Designing an antibody against KhpA

KhpA is a small bacterial RNA-binding protein. The site considered here spans helices, strands and nearby loops, and the binder is an antibody Fv, a pair of heavy and light variable domains.

Target sequence: MKEFVEYIIKSLVEHPEDVSVSESTGEKSIVLEIRVKESDIGLVVGRQGNTIMSVRRLVNAVGRKQGKTVRVSIIE

Starting design: VH: QVQLVQSGAEVKKPGASVKVSCKAFGYTFTSYYMHWVRQAPGQGLEWVGWIIPNNGGTNYAQKFQGRVTMTRDTSISTAYMELSRLRSDDTAVYYCARQSFSNSDDIIWGQGTMVTVSS VL: DIQMTQSPSSVSASVGDRVTIACRASESVYDYLNWYQQRPGKAPQLLIYAADKLASGVPSRFSGSGSGTDFTLTINSLQPEDFATYYCQQDDYSQVTFGGGTKLEIK

Predicted structure:
Amino acid sequence: MKEFVEYIIKSLVEHPEDVSVSESTGEKSIVLEIRVKESDIGLVVGRQGNTIMSVRRLVNAVGRKQGKTVRVSIIE
Amino acid sequence: QVQLVQSGAEVKKPGASVKVSCKAFGYTFTSYYMHWVRQAPGQGLEWVGWIIPNNGGTNYAQKFQGRVTMTRDTSISTAYMELSRLRSDDTAVYYCARQSFSNSDDIIWGQGTMVTVSS
Amino acid sequence: DIQMTQSPSSVSASVGDRVTIACRASESVYDYLNWYQQRPGKAPQLLIYAADKLASGVPSRFSGSGSGTDFTLTINSLQPEDFATYYCQQDDYSQVTFGGGTKLEIK
Repeated sequence: MKEFVEYIIKSLVEHPEDVSVSESTGEKSIVLEIRVKESDIGLVVGRQGNTIMSVRRLVNAVGRKQGKTVRVSIIE
Repeated sequence: QVQLVQSGAEVKKPGASVKVSCKAFGYTFTSYYMHWVRQAPGQGLEWVGWIIPNNGGTNYAQKFQGRVTMTRDTSISTAYMELSRLRSDDTAVYYCARQSFSNSDDIIWGQGTMVTVSS
Repeated sequence: DIQMTQSPSSVSASVGDRVTIACRASESVYDYLNWYQQRPGKAPQLLIYAADKLASGVPSRFSGSGSGTDFTLTINSLQPEDFATYYCQQDDYSQVTFGGGTKLEIK
């Protein structure tokens, strides 16, 4: 799911060269950390938060099939 | 030092509008959410909405939809909340709060602005 | 909107007691659940974020647990400064909802 999220985020931002996504997997959780240029944060979140919320819902649907909760953070 | 400084107390009559300001210091204003939260005397906390100063995007609690407008002026690092058609039950302290986009403990609150609505 | 139901609404306890406060969400909020402490006349202060992570500077006698819809705040060995009002808050970075609050009083 890391590669999928990275592809989506790179397509949304003005500085795709500064995008990276890291994934850490534990027993009960998966942590995704999205790094973007500070000026691109608004594009990742979306005007009403809908973009990042959609990403979170999608990755949690995938994680639920694996019995895990997915945490998504945006890091500057 | 990171700090949010809000405008002073206001007394308004029912039917009027109020506009509260929140000036940001010590951080990049466009890189965080700005929330507005209110608390009526003796009551709990109530989220009013947020603005993303970067793009001006807003999201309001359903209760306030149609009566609240949140704006910002990035040139002076200031957020605004305007509440219209005031009623006596809008009497509250109104807080601004800056929040990180990360799921973290990075949150800063303003000092609060008392808005009193009385006839 | 997501509703947050907090219980009890008030509790009386003594210094040294263990207190548990519950919070239930009307739908899953995953771990996007915070706990705040508010003393009279002060702005709220964050205690717990991400359901179970202690905010910087908060004493270890505070702990949070839960995920999905059911969450708890536990205060072990109450201190005089812990007598305040506590709020749970969901924050999924789109919507924010506070619980109704729990007033913790000395008795």

Every structure here, and every verdict on binding, comes from computation rather than measurement. Antibody residues carry H: or L: for the heavy or light chain, target residues have no prefix, and numbering runs sequentially along each chain. Each step edits the baseline, the best design so far. The first baseline has no reliably predicted pose on KhpA.

Problem: What does H:N55P do in CDR-H2, the second heavy-chain binding loop?

Solution: It is predicted to diminish binding. Proline restricts the backbone, but neither version has a dependable pose to reveal the cause.

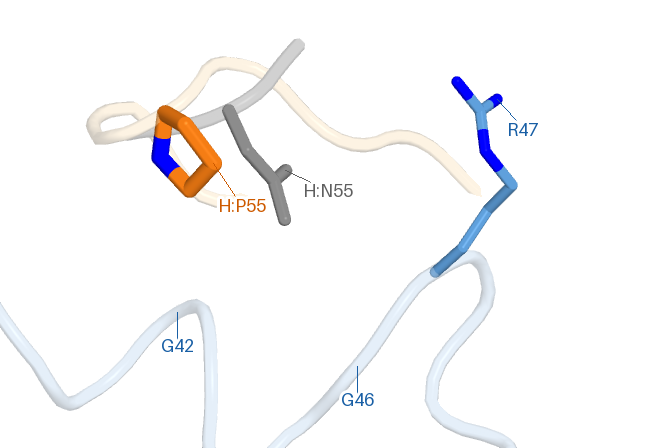
H:N55P with G42, G46 and R47, showing the old side chain in gray, the new in orange and target residues in blue. Here and below, any dashes link polar atoms that lie close in one sampled model; the description keeps to bonds found in a majority of the models.

Problem: Does adding a hydroxyl to CDR-H3 with H:F101Y matter?

Solution: Predicted binding is essentially unchanged. The pose stays uncertain with either ring, and the baseline keeps phenylalanine.

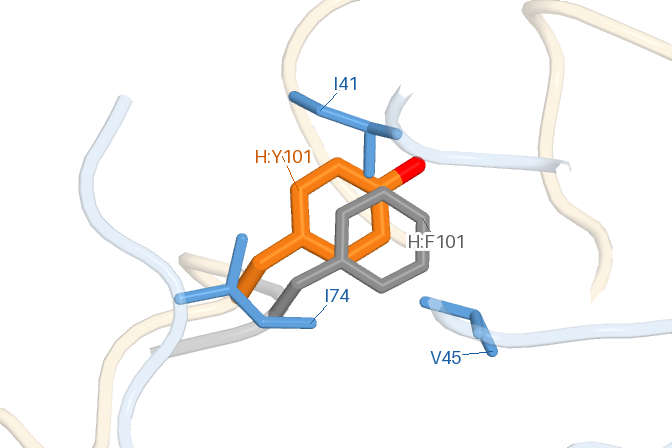
H:F101Y with target residues I41, V45 and I74.

Problem: How does H:I52L/H:F101K, spanning CDR-H2 and CDR-H3, fare?

Solution: The pair is predicted to diminish binding. One edit reshapes a hydrophobic side chain and the other trades a ring for a charge. Their effects cannot be separated, and no trustworthy pose emerges.

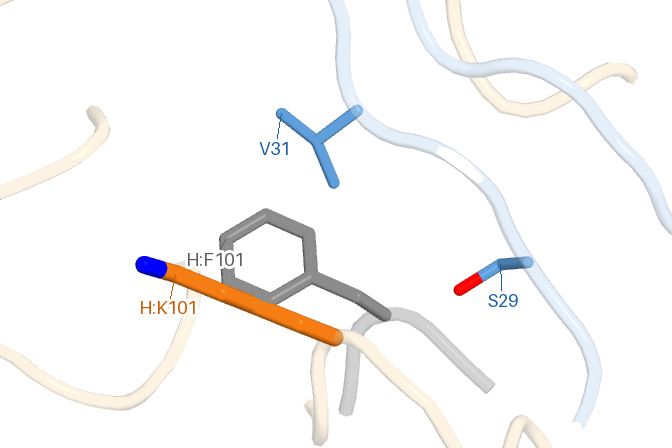
H:F101K with target residues S29 and V31.

Problem: What if H:G57R puts arginine into CDR-H2?

Solution: Binding is predicted to diminish. A long, positive side chain replaces glycine, but the placement is too uncertain to explain the loss.

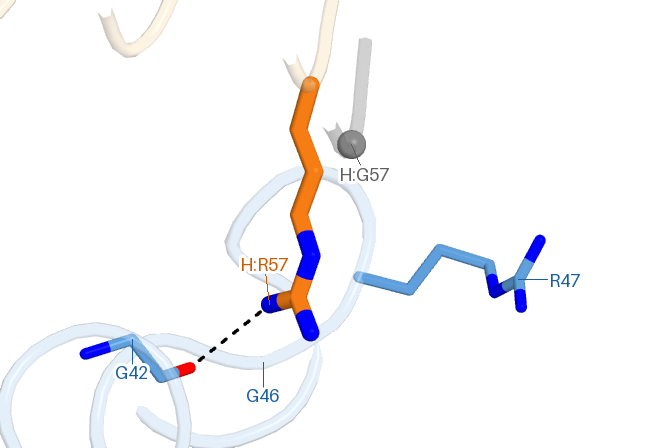
H:G57R with target residues G42, G46 and R47.

Problem: What about glutamine there, H:G57Q?

Solution: This edit is predicted to boost binding and enters the baseline. A credible pose appears, with H:Q57 hydrogen bonding to the backbone of G46. A neutral amide seems to suit this target loop better than arginine does.

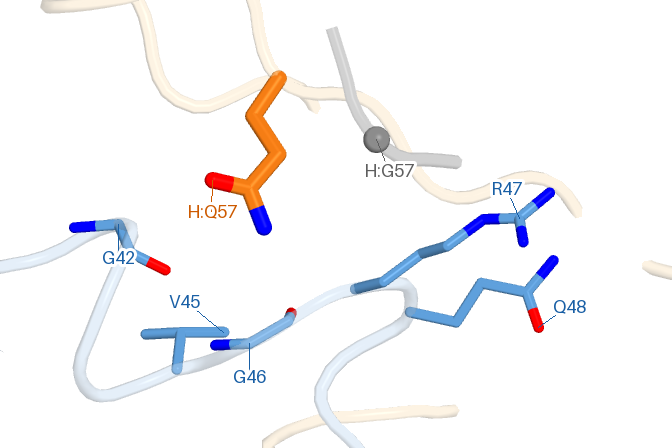
H:G57Q with target residues G42, V45, G46 and Q48.

Problem: What comes of H:N54Y, also in CDR-H2?

Solution: Tyrosine is predicted to boost binding and is kept. Asparagine only grazes the helical residues E38 and S39, whereas the ring rests against them. That packing apparently outweighs the loss of hydrogen bonds from H:T30 and H:S31 to E38, and from H:N59 to Q48.

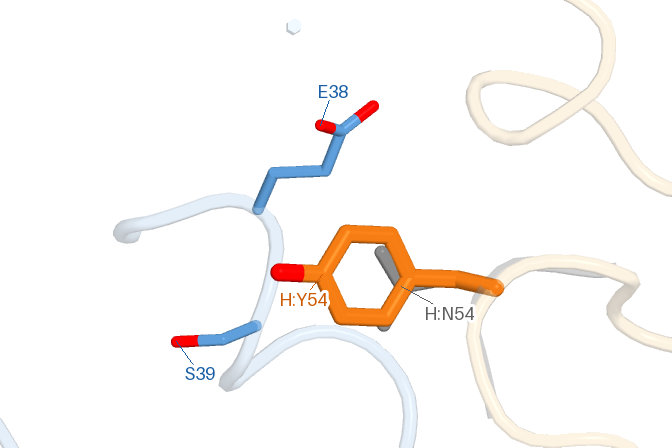
H:N54Y with target residues E38 and S39.

Problem: How does CDR-L3 respond to L:S94P?

Solution: Predicted binding diminishes sharply. Serine hydrogen bonds to the Q48 backbone and lies against G49 and M53. Proline cannot donate a hydrogen bond and may distort the loop, which could explain why the pose becomes uncertain.

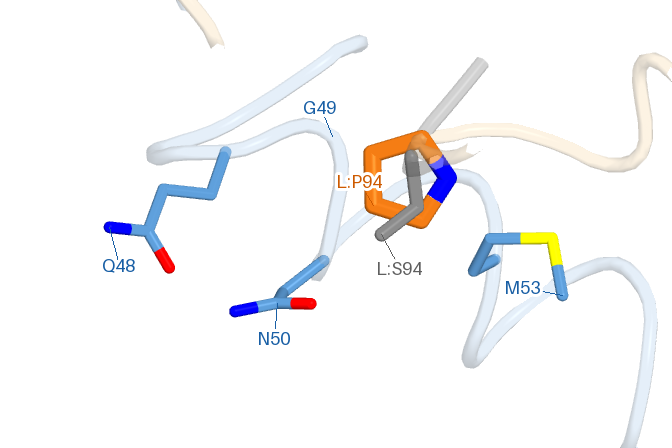
L:S94P with target residues Q48, G49 and M53.

Problem: What happens when H:N59Q lengthens an amide in CDR-H2?

Solution: It is predicted to diminish binding greatly. Asparagine sits against Q48, while glutamine yields no reliable pose. The fit may leave little room for an extra methylene.

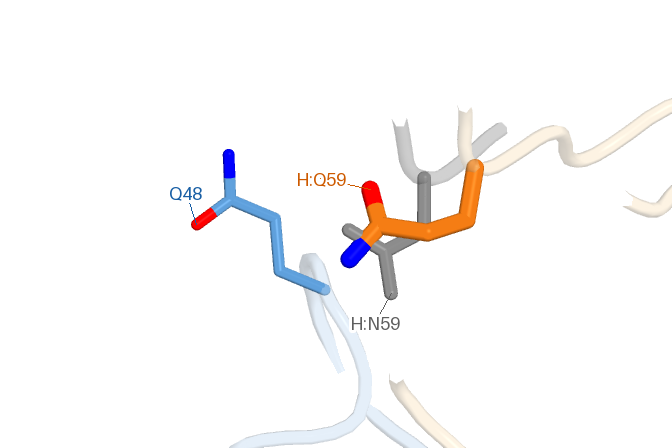
H:N59Q with target residue Q48.

Problem: What does restoring glycine with H:Q57G do?

Solution: The reversal is predicted to diminish binding severely. It removes the side chain that meets G42 and bonds to the G46 backbone, and the pose is lost, supporting glutamine's role as an anchor.

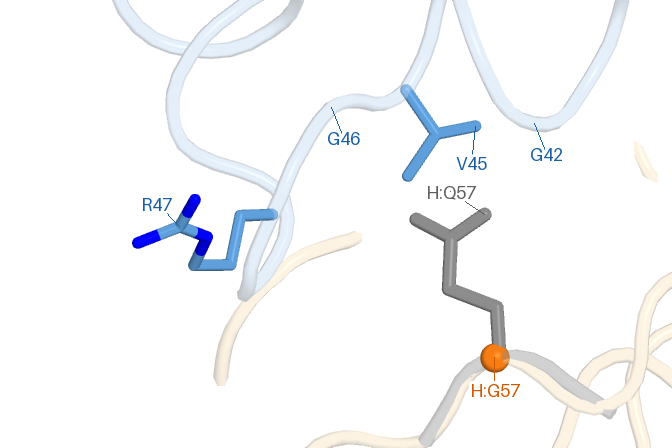
H:Q57G with target residues G42, V45 and G46.

Problem: How does the CDR-L3 pair L:D92N/L:S94P perform?

Solution: Predicted binding is greatly diminished, with no settled pose. In the baseline, L:D92 touches M53 and forms a salt bridge with R56, which neutral asparagine cannot do. Proline alone already causes a large drop, so the charge's contribution is unresolved.

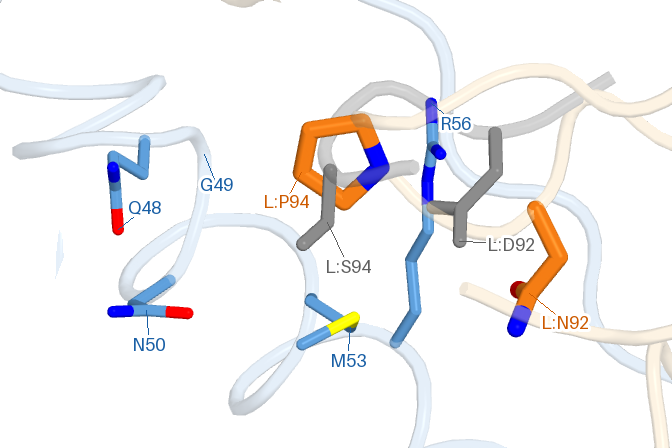
L:D92N/L:S94P with target residues Q48, M53 and R56.

Problem: What if H:Y54F removes a hydroxyl from CDR-H2?

Solution: This step is predicted to diminish binding, so tyrosine stays. Both rings lie against E38 and S39, and the contacts do not explain the difference. The hydroxyl may simply suit these polar surroundings.

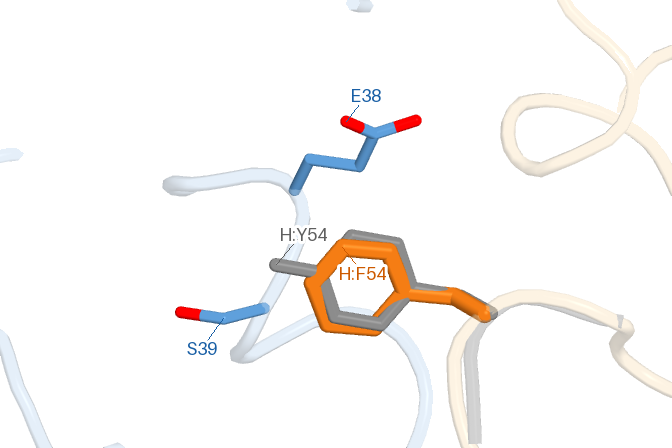
H:Y54F with target residues E38 and S39.

Problem: What does the same exchange, L:Y93F, do in CDR-L3?

Solution: It is predicted to boost binding greatly and joins the baseline. Tyrosine contacts I52 and I74, while phenylalanine settles against V45 and I52, a hydrophobic patch that probably prefers a nonpolar ring. H:N59 regains its bond to the Q48 backbone, although the salt bridge between L:D92 and R56 disappears.

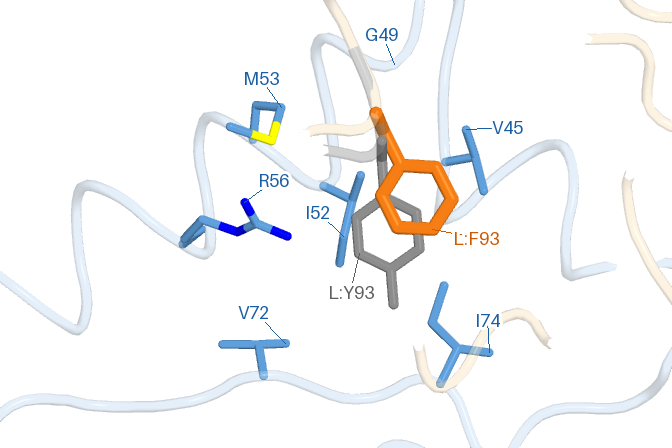
L:Y93F with target residues V45, I52 and I74.

Problem: What follows from L:S94G next door?

Solution: Glycine is predicted to diminish binding steeply. By now serine only brushes Q48, N50 and M53, and glycine still brushes Q48 and M53. L:E27 even gains a salt bridge with R57, and the L:D92 backbone a bond to R56. The contacts do not account for the drop, but since proline also fares badly, serine may support the loop's shape.

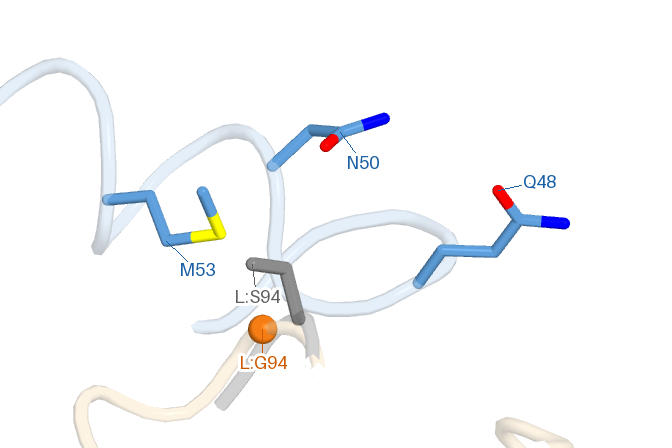
L:S94G with target residues Q48, N50 and M53.

Problem: How does L:Y32H play out in CDR-L1?

Solution: Binding is predicted to diminish greatly, and the pose becomes unreliable. Tyrosine lies against R56 and R71 and hydrogen bonds to R56 and the V72 backbone. Histidine may be too short to bridge helix and strand this way.

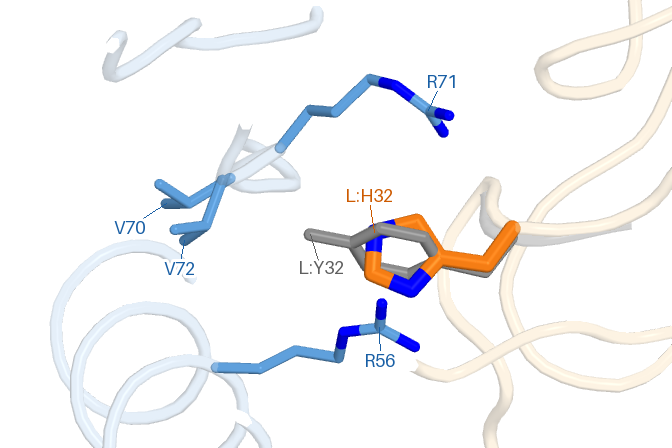
L:Y32H with target residues R56, R71 and V72.

Problem: What does trimming CDR-H3 side chains with H:N103A/H:D105G do?

Solution: Together the edits are predicted to boost binding, and both carry forward. The H:N103 backbone bonds to R71, whereas alanine nestles against R71 and S73 and bonds to S73 through its backbone. Neither H:D105 nor H:G105 keeps a lasting target contact.

Elsewhere, H:F101 gains a backbone-to-backbone bond with I74, and L:D31 gains bonds to T69 and R71, while those from H:N59 to Q48 and L:Y32 to R56 vanish. Smaller residues may let the loop align with the target strand, though neither edit can take sole credit.

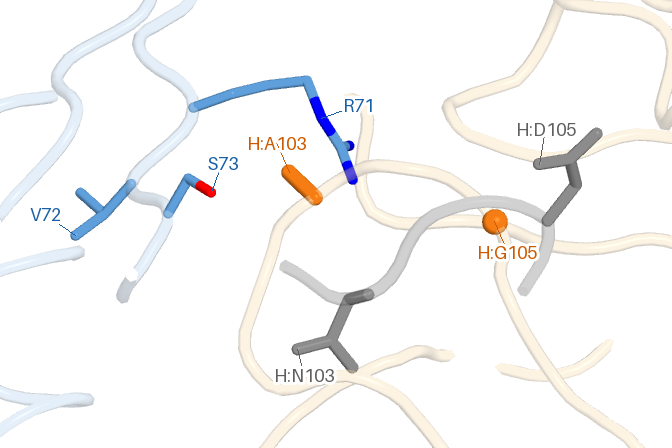
H:N103A/H:D105G with target residues R71, V72 and S73.

Problem: What results from editing CDR-H2 and CDR-L3 with H:W50G/L:F93Y?

Solution: The combination is predicted to diminish binding heavily, leaving no dependable pose. It removes a tryptophan that rests on V45 and returns a hydroxyl to the ring touching V45, I52 and M53. Both edits plausibly disturb hydrophobic packing, in unknown proportions.

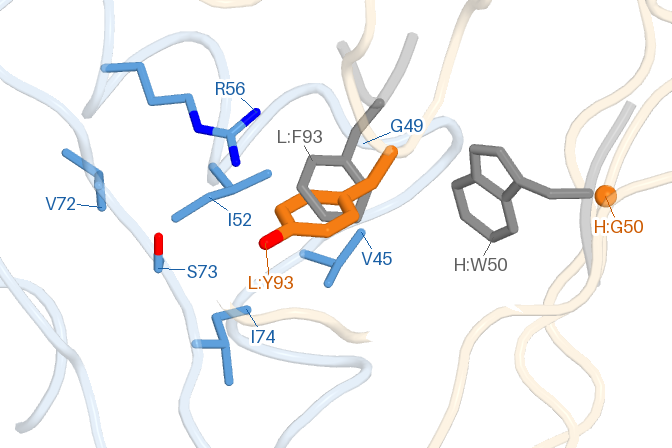
H:W50G/L:F93Y with target residues V45, I52 and I74.

Problem: What is the effect of L:D31T in CDR-L1?

Solution: Predicted binding holds about level, so aspartate stays. Threonine gives up the hydrogen bond to T69 but still touches it, and replaces the R71 salt bridge with a hydrogen bond. Nearby, the H:A103 backbone switches from S73 to R71, H:S102 picks up S73, and L:Y32 loses a bond to V70. These exchanges may roughly cancel.

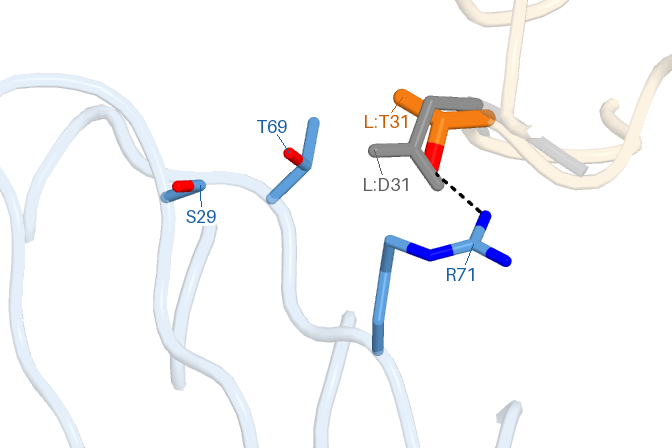
L:D31T with target residues S29, T69 and R71.

The best design carries H:N54Y/H:G57Q/H:N103A/H:D105G/L:Y93F. This set is predicted to boost binding greatly over the start, with a confidently modelled interface.

Final design: VH: QVQLVQSGAEVKKPGASVKVSCKAFGYTFTSYYMHWVRQAPGQGLEWVGWIIPYNGQTNYAQKFQGRVTMTRDTSISTAYMELSRLRSDDTAVYYCARQSFSASGDIIWGQGTMVTVSS VL: DIQMTQSPSSVSASVGDRVTIACRASESVYDYLNWYQQRPGKAPQLLIYAADKLASGVPSRFSGSGSGTDFTLTINSLQPEDFATYYCQQDDFSQVTFGGGTKLEIK

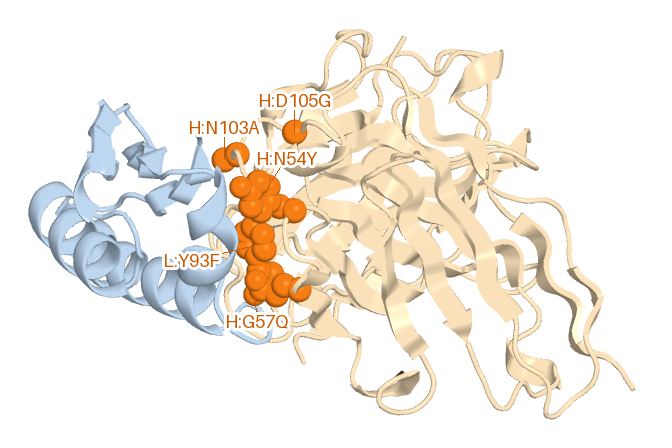
The final complex, with KhpA pale blue, the antibody pale orange and side chains that differ from the start as orange spheres.

The predictions favor a nonpolar center, with H:W50, H:I52, H:F101 and L:F93 gathered around V45. Beside it, they favor tyrosine at H:54 against E38 and S39, glutamine at H:57 bonding to the G42 and G46 backbones, and the shorter asparagine at H:59 against Q48.

Along the target strand, they favor small residues at H:103 and H:105, taken together, with the H:F101 and H:S102 backbones bonding to I74. L:Y32 spans R56 and R71, while L:31 accepts either aspartate or threonine as a polar partner for R71.

The edits to avoid, by these predictions, are proline at H:55, glycine or arginine at H:57, glutamine at H:59, histidine at L:32, and proline or glycine at L:94. The preferred ring follows the surface it meets: tyrosine at the polar edge by H:54, and phenylalanine on the hydrophobic patch under L:93.